# Fitting a helical minibinder to a Pseudomonas cupin

A loop tyrosine, offering both an aromatic face and a hydroxyl group, marked the binding site on this cupin domain-containing protein from Pseudomonas. The starting design, a 74-residue minibinder, met the site with two helices and their connecting loop. Nothing was measured at the bench: all structures and outcomes were computed predictions.

Target sequence: MHTVPINRLSHSFATSYFDAQTAHEGQGTVLTSRVVTGPEWGCNFMDLVALLPKASIGLHEHGVNDSEIYIIISGEGEMVLAGKVFKVDQGFVLINPPRGRHALRNIGPALLKLVVLDILDR

Starting binder: NDIEALKESIEELIEQLEISKARIEAGESDYVKQPIVIVKRLIKFLKEEGNPEFEDLIERLEKLLEEFEEIARQ

The predicted pose of the binder on its target:
């Protein structure tokens, strides 16, 4: 029986290793931890993401072959998705299909925490 | 209250950074450069807020920065 180390199977906002993103794609500080890289577990990648207050993930477009799913864990955000602007908070699941454009801004006083799941189409 | 919510968020990040430091000290990680960048950005963010209620947090972050920089020099 193969055993996969627990540190490859269990990740948390409290204990994962984060990188600070530059503000050139959005504003402020966005912390990301890529917990899945490549298609190992059936997705292209999975990130734990935390935005400081007033920070944003900038408006951008996906390629033709992937969808990106945001799962809001906590905090308050403003989402741009499918030409709509709306508030999001804990429990929202946001699906950005191929060629979609989206953005997310932290509009609350606490961290905006989410999971980002990127799935290759097909 | 907004100030308290922000302080709690920063305290959560400090706890995360303390865990990262402990792992580096235990030889379980060599992920030193990224915490330094994160701490510097947190200090900058809090200083730009200009609120004296954040001075304690800034001091804790400045101490933590020095600790990470010392590890990086080794």
């Amino acid at each position: 029986m193969h055993t996969v180390p627990i540190n490859r199977l269990s990740h948390s906002f409290a204990t994962s290793y984060f990188d600070a993103q530059t503000a050139h794609e959005g504003q402020g500080t966005v912390l990301t931890s890529r917990v899945v890289t490549g298609p190992e577990w059936g997705c292209n990648f999975m990130d734990l993401v935390a935005l400081l207050p007033k920070a944003s993930i900038g408006l951008h477009e996906h390629g033709v072959n992937d969808s990106e799913i945001y799962i809001i864990i906590s905090g308050e955000g403003e989402m741009v998705l499918a030409g709509k602007v709306f508030k999001v908070d804990q429990g929202f699941v946001l699906i950005n299909p191929p060629r979609g454009r989206h953005a997310l801004r932290n509009i609350g006083p606490a961290l905006l925490k989410l999971v980002v799941l990127d799935i290759l189409d097909r | 209250n907004d100030i308290e919510a922000l302080k709690e968020s920063i305290e959560e990040l400090i706890e995360q950074l303390e865990i990262s430091k402990a792992r580096i000290e235990a030889g379980e990680s060599d992920y030193v450069k990224q915490p330094i960048v994160i701490v510097k950005r947190l200090i900058k963010f809090l200083k730009e807020e200009g609120n004296p209620e954040f001075e304690d947090l800034i001091e804790r972050l400045e101490k933590l920065l020095e600790e990470f920089e010392e590890i990086a020099r080794q």

In the starting model, binder helix 1 ran from target Pro109 and Leu111 to the loop spanning target Phe13 to Phe18, which held the tyrosine, Tyr17. Helix 2 covered target Leu31, Leu52 and Pro53. Every replacement below was made in the binder, and each variant was compared with the template, the best design up to that point.

## Variant 1

The combination p.Leu13Trp/p.Gln16Phe/p.Ser29Phe was predicted to be severely damaging. No reliable complex emerged. In helix 1, Leu13 had rested on target Leu31 and Leu111, and Gln16 had hydrogen-bonded to the target Phe13 backbone; loop residue Ser29 had touched target Tyr17. Three large rings may have crowded the interface.

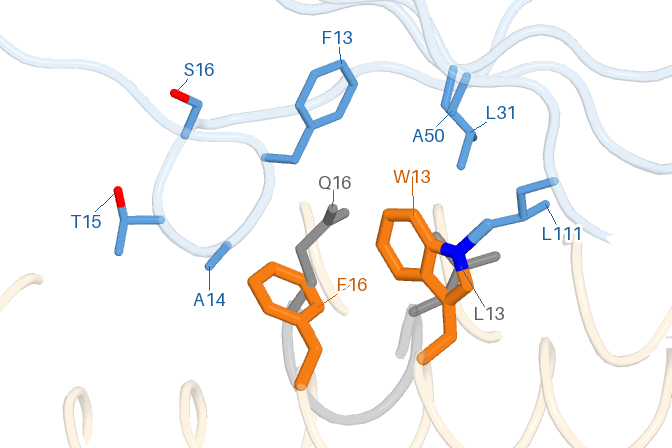
Binder p.Gln16Phe/p.Leu13Trp near target Phe13, Leu31 and Leu111, with old side chains gray, new ones orange and target residues blue. Only one of the repeated predictions is pictured each time, with dashes for its possible hydrogen bonds; the description keeps to bonds found in a majority of the models.

## Variant 2

In helix 2, p.Leu42Ile/p.Phe45Leu was predicted to be tolerated. Both positions largely gave up target Leu52, although Leu45 still met target Pro53. New hydrogen bonds from binder Gln16 and Tyr31 to the target loop backbone perhaps compensated. The template was unchanged.

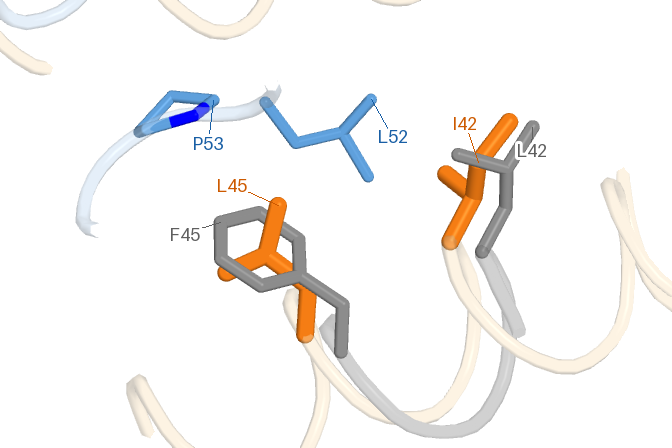
Binder p.Phe45Leu/p.Leu42Ile beside target Leu52 and Pro53.

## Variant 3

A predicted gain followed p.Asp2Ala/p.Leu6Thr/p.Ser20Gln, all in helix 1. Ala2 stayed against target Pro109, while position 6 exchanged packing on target Pro53 for hydrogen bonding to the Pro109 backbone, including a link between main chains. The longer Gln20 lay against target Tyr17, which serine had only grazed. A closer fit at both ends of the helix was a plausible cause, and all three replacements entered the template.

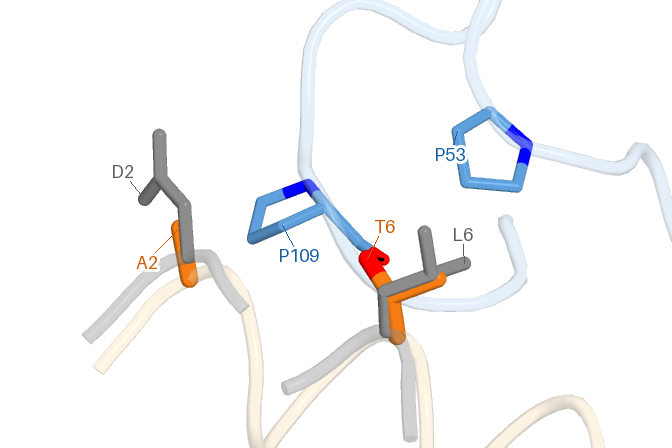
Binder p.Leu6Thr/p.Asp2Ala near target Pro53 and Pro109.

## Variant 4

The helix 2 pair p.Gln34Lys/p.Leu46Ala left the prediction essentially unchanged. Lys34 formed a salt bridge with target Asp19 but surrendered glutamine's hydrogen bond and packing with target Tyr17, possibly an even trade. Position 46 had no persistent target contact in either form. Neither replacement was kept.

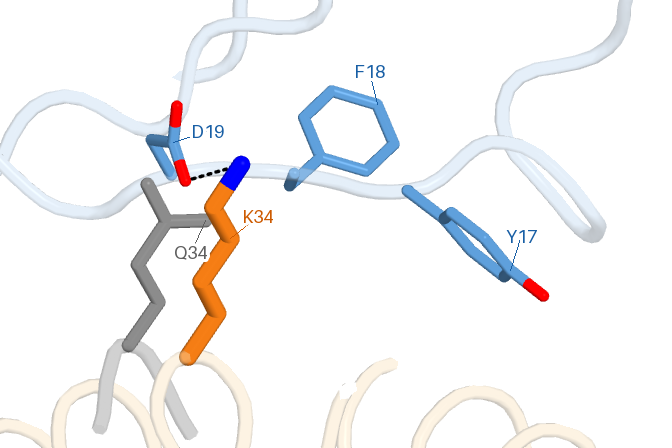
Binder p.Gln34Lys beside target Tyr17 and Asp19.

## Variant 5

With p.Ala5Phe/p.Ser9Met/p.Glu12Val in helix 1 came a large predicted loss. The model could no longer place the binder with confidence. Ala5 and Ser9 had fitted against target Pro109 to Leu111, where larger side chains probably lacked room. Valine also could not reproduce the salt bridge from binder Glu12 to target Lys113.

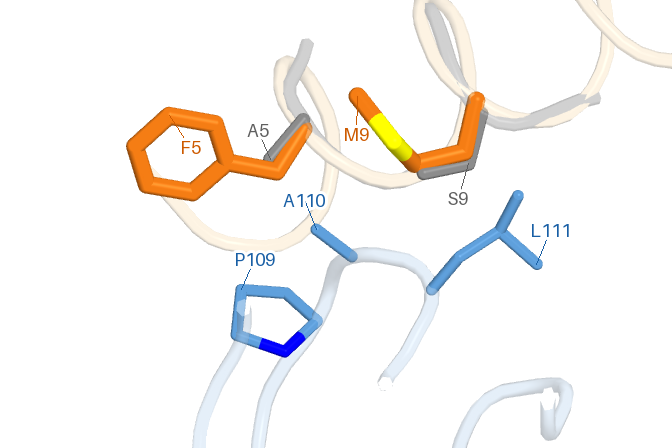
Binder p.Ser9Met/p.Ala5Phe, laid onto the template's pose near target Pro109, Ala110 and Leu111.

## Variant 6

The pair p.Thr6Val/p.Gln20Phe was predicted to be damaging. Valine, shaped like threonine but lacking its hydroxyl, touched target Pro109 without the hydrogen bonds. Phe20 covered target Thr15 and Tyr17, while binder Gln34 lost its packing against that tyrosine. Either change could have been responsible.

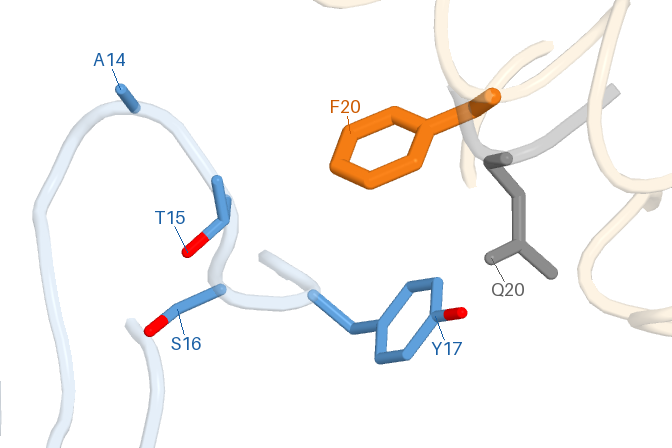
Binder p.Gln20Phe near target Thr15 and Tyr17.

## Variant 7

Combining p.Ala2Leu/p.Arg23Pro/p.Arg41Ile produced a severe predicted loss. No dependable binding arrangement remained. Ala2 had touched target Pro109, Arg23 had hydrogen-bonded to the target Thr15 backbone, and Arg41 in helix 2 had leaned on target Thr29. Proline, which lacks a backbone amide hydrogen, may also have distorted helix 1.

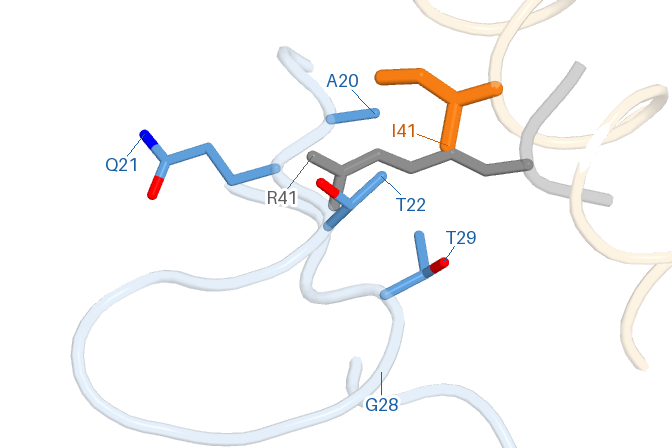
Binder p.Arg41Ile near target Gln21 and Thr29.

## Variant 8

The combination p.Tyr31His/p.Gln34Lys was predicted to be advantageous. His31, in the binder's loop, stayed against target Tyr17. Lys34 gave up glutamine's hydrogen bond and bridged to target Asp19 as in variant 4, but this time retained packing on Tyr17, joined by binder Pro35. The smaller ring at 31 may have let its neighbors settle around the tyrosine. Both replacements were carried forward.

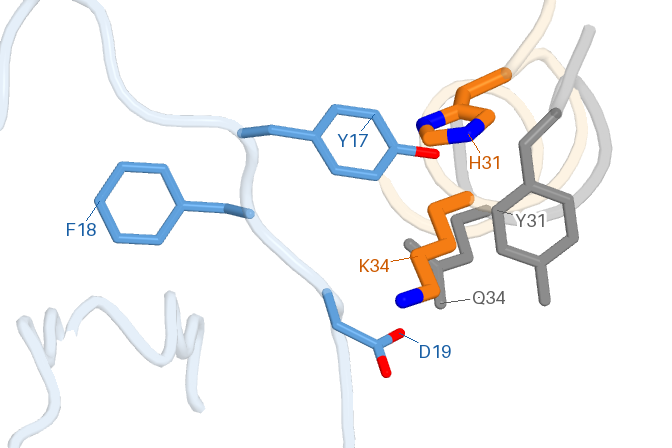
Binder p.Gln34Lys/p.Tyr31His beside target Tyr17 and Asp19.

## Variant 9

A large predicted loss accompanied p.Glu12Arg/p.Ile19Val/p.Lys34Val. The binder's position became uncertain. Arg12 put a positive charge where glutamate had paired with target Lys113, and Val34 could not pair with target Asp19. These charge changes seemed likelier causes than shortening binder Ile19, which had only brushed target Ala14.

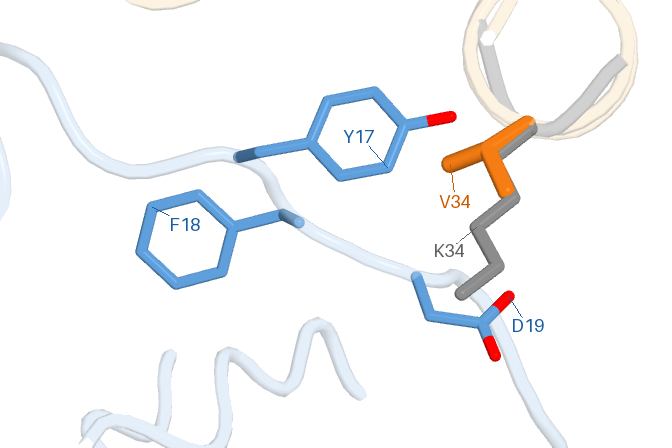
Binder p.Lys34Val, laid onto the template's pose near target Tyr17 and Asp19.

## Variant 10

Together, p.Gln16Val/p.Lys34Asn/p.Phe45Trp were predicted to be tolerated. Val16 traded a backbone hydrogen bond for packing on target Phe18, and Trp45 kept target Pro53 but not Leu52. Asn34 hydrogen-bonded to target Tyr17 in place of the salt bridge, suggesting that a neutral polar group could also serve there. The template stood.

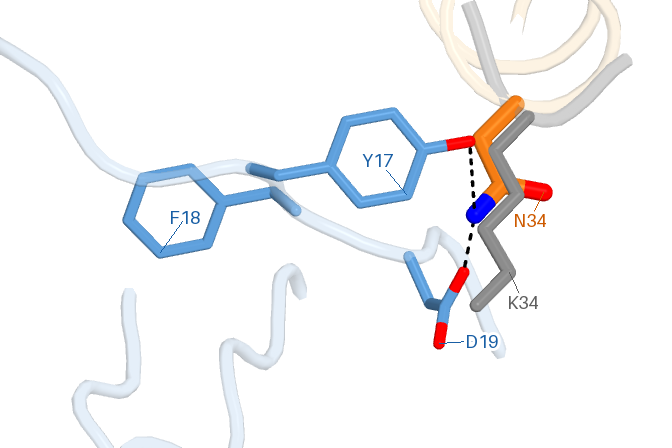
Binder p.Lys34Asn beside target Tyr17 and Asp19.

## Variant 11

On its own, p.Gln16Asn gave a predicted gain. Glutamine had hydrogen-bonded to the backbone of target Phe13 alone, whereas asparagine reached the backbones of Phe13, Ala14 and Ser16. Binder Gln20 also gained bonds to the target Thr15 and Ser16 backbones. One methylene shorter, the amide apparently matched the loop's exposed peptide groups better. Asn16 joined the template.

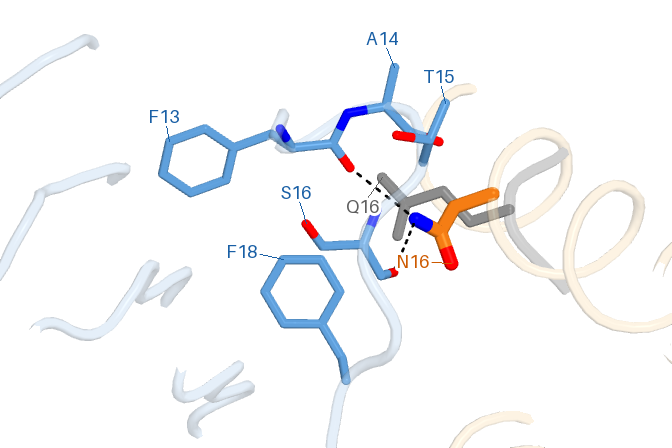
Binder p.Gln16Asn beside target Phe13, Ala14 and Ser16.

## Variant 12

The prediction barely moved with p.Asn16Met/p.Arg23Gln. Met16 substituted nonpolar contact with target Ala14 and Phe18 for asparagine's hydrogen bonds. Position 23 left the target Thr15 backbone to bond with target Tyr17, as binder Ser29 now did too. These contacts may have offset the losses, but the pair was not adopted.

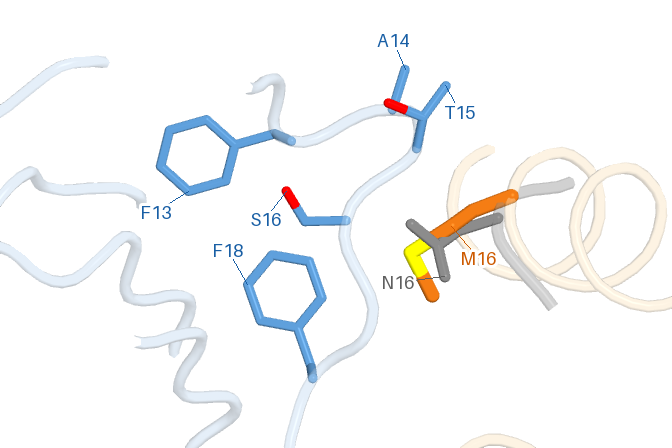
Binder p.Asn16Met near target Ala14 and Phe18.

## Variant 13

The single replacement p.Glu49Ile in helix 2 was predicted to be tolerated. It removed the salt bridge to target Lys54 and supplied no lasting contact instead. That ion pair evidently contributed little, as is common where water competes for charges. The template retained Glu49.

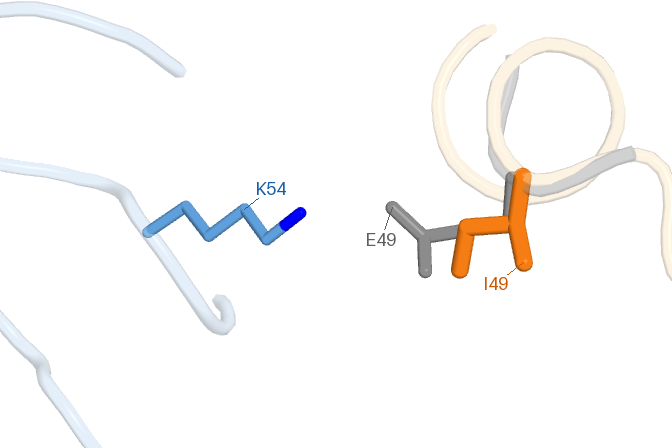
Binder p.Glu49Ile near target Lys54.

## Variant 14

Introducing p.Ser9Tyr alone caused a predicted loss. Serine had fitted against target Ala110 and Leu111, hydrogen-bonding to the latter's backbone. Tyrosine reached target Leu52 and Pro53 but lacked that bond, and binder Ala2 and Thr6 lost their hold on target Pro109. The ring probably levered the start of helix 1 away.

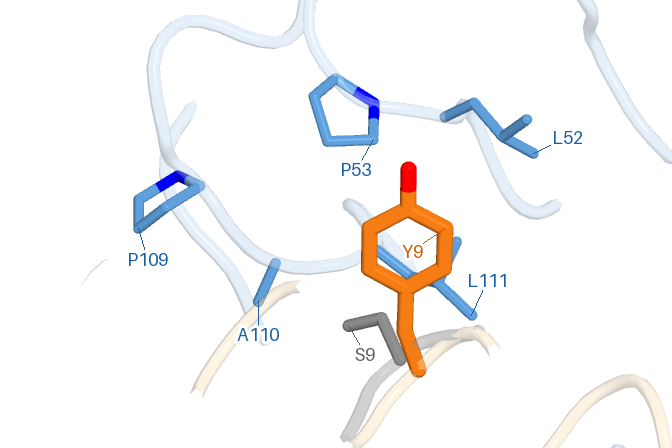
Binder p.Ser9Tyr among target Leu52, Pro53, Pro109 and Leu111.

## Variant 15

The set p.Ala2Val/p.Leu13Gln/p.Leu42Tyr was predicted to be strongly damaging. Val2 and Tyr42 kept their target partners, Pro109 and Leu52, but Gln13 scarcely reached target Leu31 and Leu111. Binder Ser9 and Thr6 also lost contacts. A polar amide facing two leucines was the likeliest cause, although it was not tested alone.

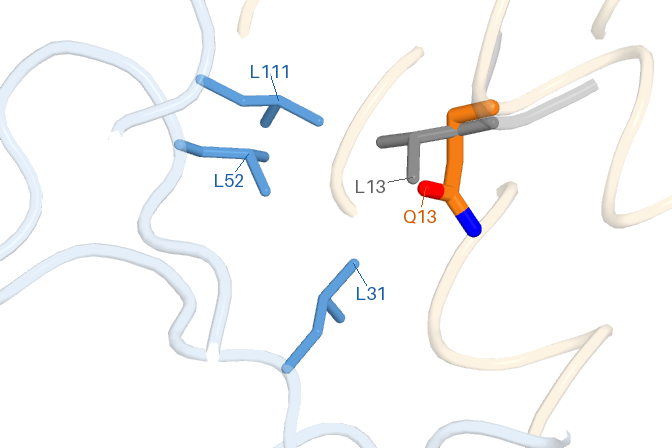
Binder p.Leu13Gln near target Leu31 and Leu111.

## Variant 16

Neither gain nor loss was predicted for p.Gln20Met. Methionine lay along target Thr15, Ser16 and Tyr17 without glutamine's backbone hydrogen bonds. A flexible side chain of similar length thus appeared sufficient. Gln20 stayed in the template.

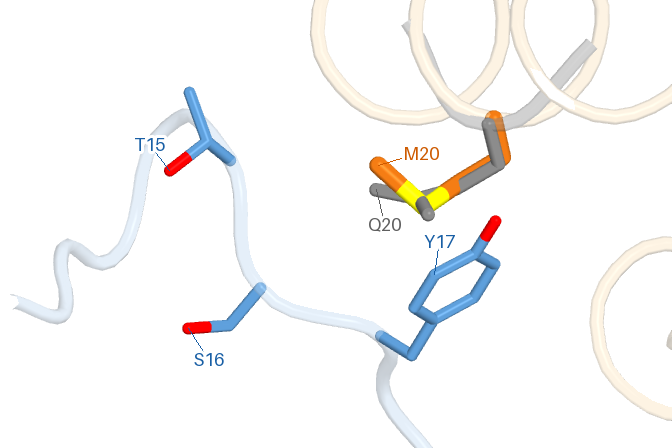
Binder p.Gln20Met along target Thr15, Ser16 and Tyr17.

## Variant 17

For p.Asn16Leu/p.Arg41Leu/p.Phe45Ile, the predicted loss was large. No convincing complex was obtained. Leu16 could not supply asparagine's hydrogen bonds, and the helix 2 replacements shortened side chains that had met target Thr29, Leu52 and Pro53. Nonpolar residues at 16 and leucine at 45 had been tolerated before, casting suspicion on the removal of Arg41 without isolating it.

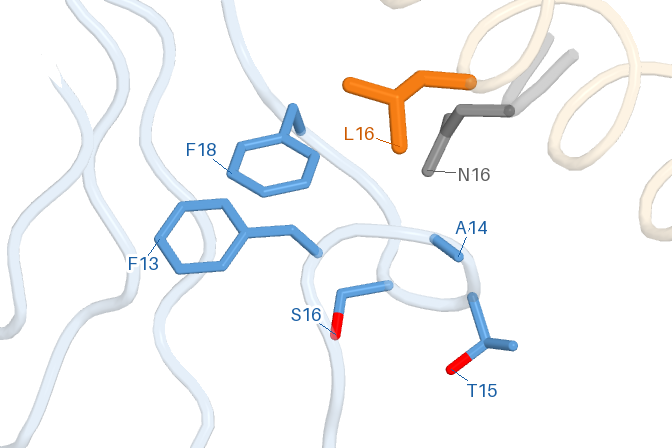
Binder p.Asn16Leu near target Phe13, Ala14 and Ser16.

## Variant 18

The combination p.Ala2Leu/p.Asn16Asp/p.Phe45Glu was predicted to be severely damaging. Leu2 still touched target Pro109, but Asp16 lost the backbone hydrogen bonds, plausibly because a carboxylate cannot donate to carbonyls. Glu45 abandoned target Leu52 and Pro53 to bond with target Thr29. The salt bridge from binder Glu12 also disappeared.

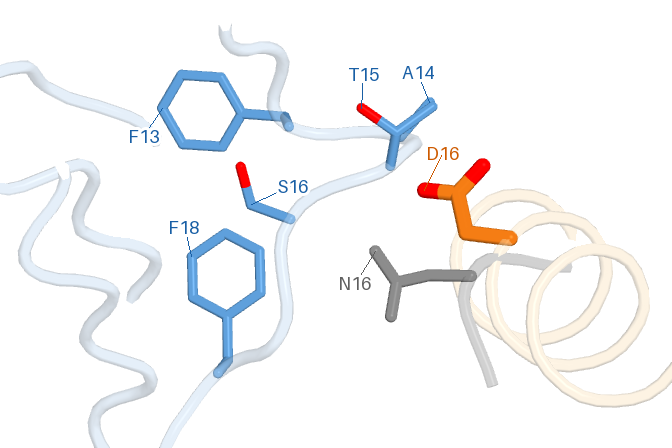
Binder p.Asn16Asp near target Phe13, Ala14 and Ser16.

## The resulting design and its lessons

Variant 11 was the best design, carrying p.Asp2Ala/p.Leu6Thr/p.Gln16Asn/p.Ser20Gln/p.Tyr31His/p.Gln34Lys. Its predicted gain over the start was large, and its interface was modelled with confidence.

Final binder: NAIEATKESIEELIENLEIQKARIEAGESDHVKKPIVIVKRLIKFLKEEGNPEFEDLIERLEKLLEEFEEIARQ

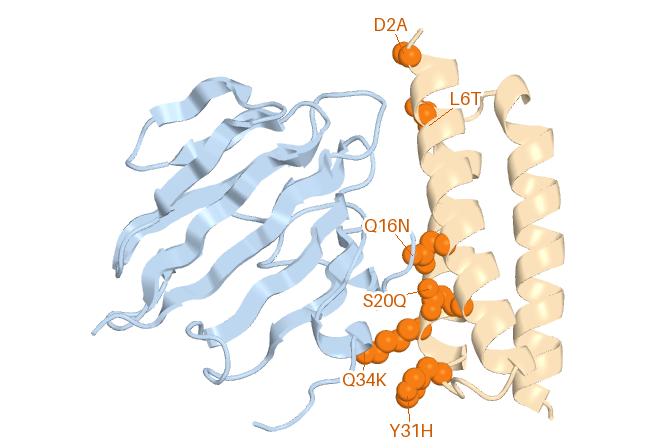
The final complex, with the target pale blue, the binder pale orange and side chains differing from the start as orange spheres.

Against target Pro109 to Leu111, the predictions favored small binder residues: Ala2, Ala5, and the hydroxyl-bearing Thr6 and Ser9. In the middle, they favored nonpolar Leu13, Ile38, Leu42 and Phe45 over target Phe18, Leu31, Leu52, Pro53 and Leu111, with some latitude in shape at 42 and 45.

At the target's tyrosine loop, the favored binder residues were Asn16 for backbone hydrogen bonding, glutamine or methionine at 20, and His31 paired with Lys34 around target Tyr17 and Asp19. Binder Glu12 and Arg41 seemed worth keeping, although they were only ever replaced in combinations, whereas Glu49 was dispensable.

The clearest thing to avoid was bulk at binder position 9. On the evidence of combined replacements, the predictions also disfavored a polar or oversized residue at 13, acidic residues at 16 and 45, proline in helix 1, and a positive charge facing target Lys113.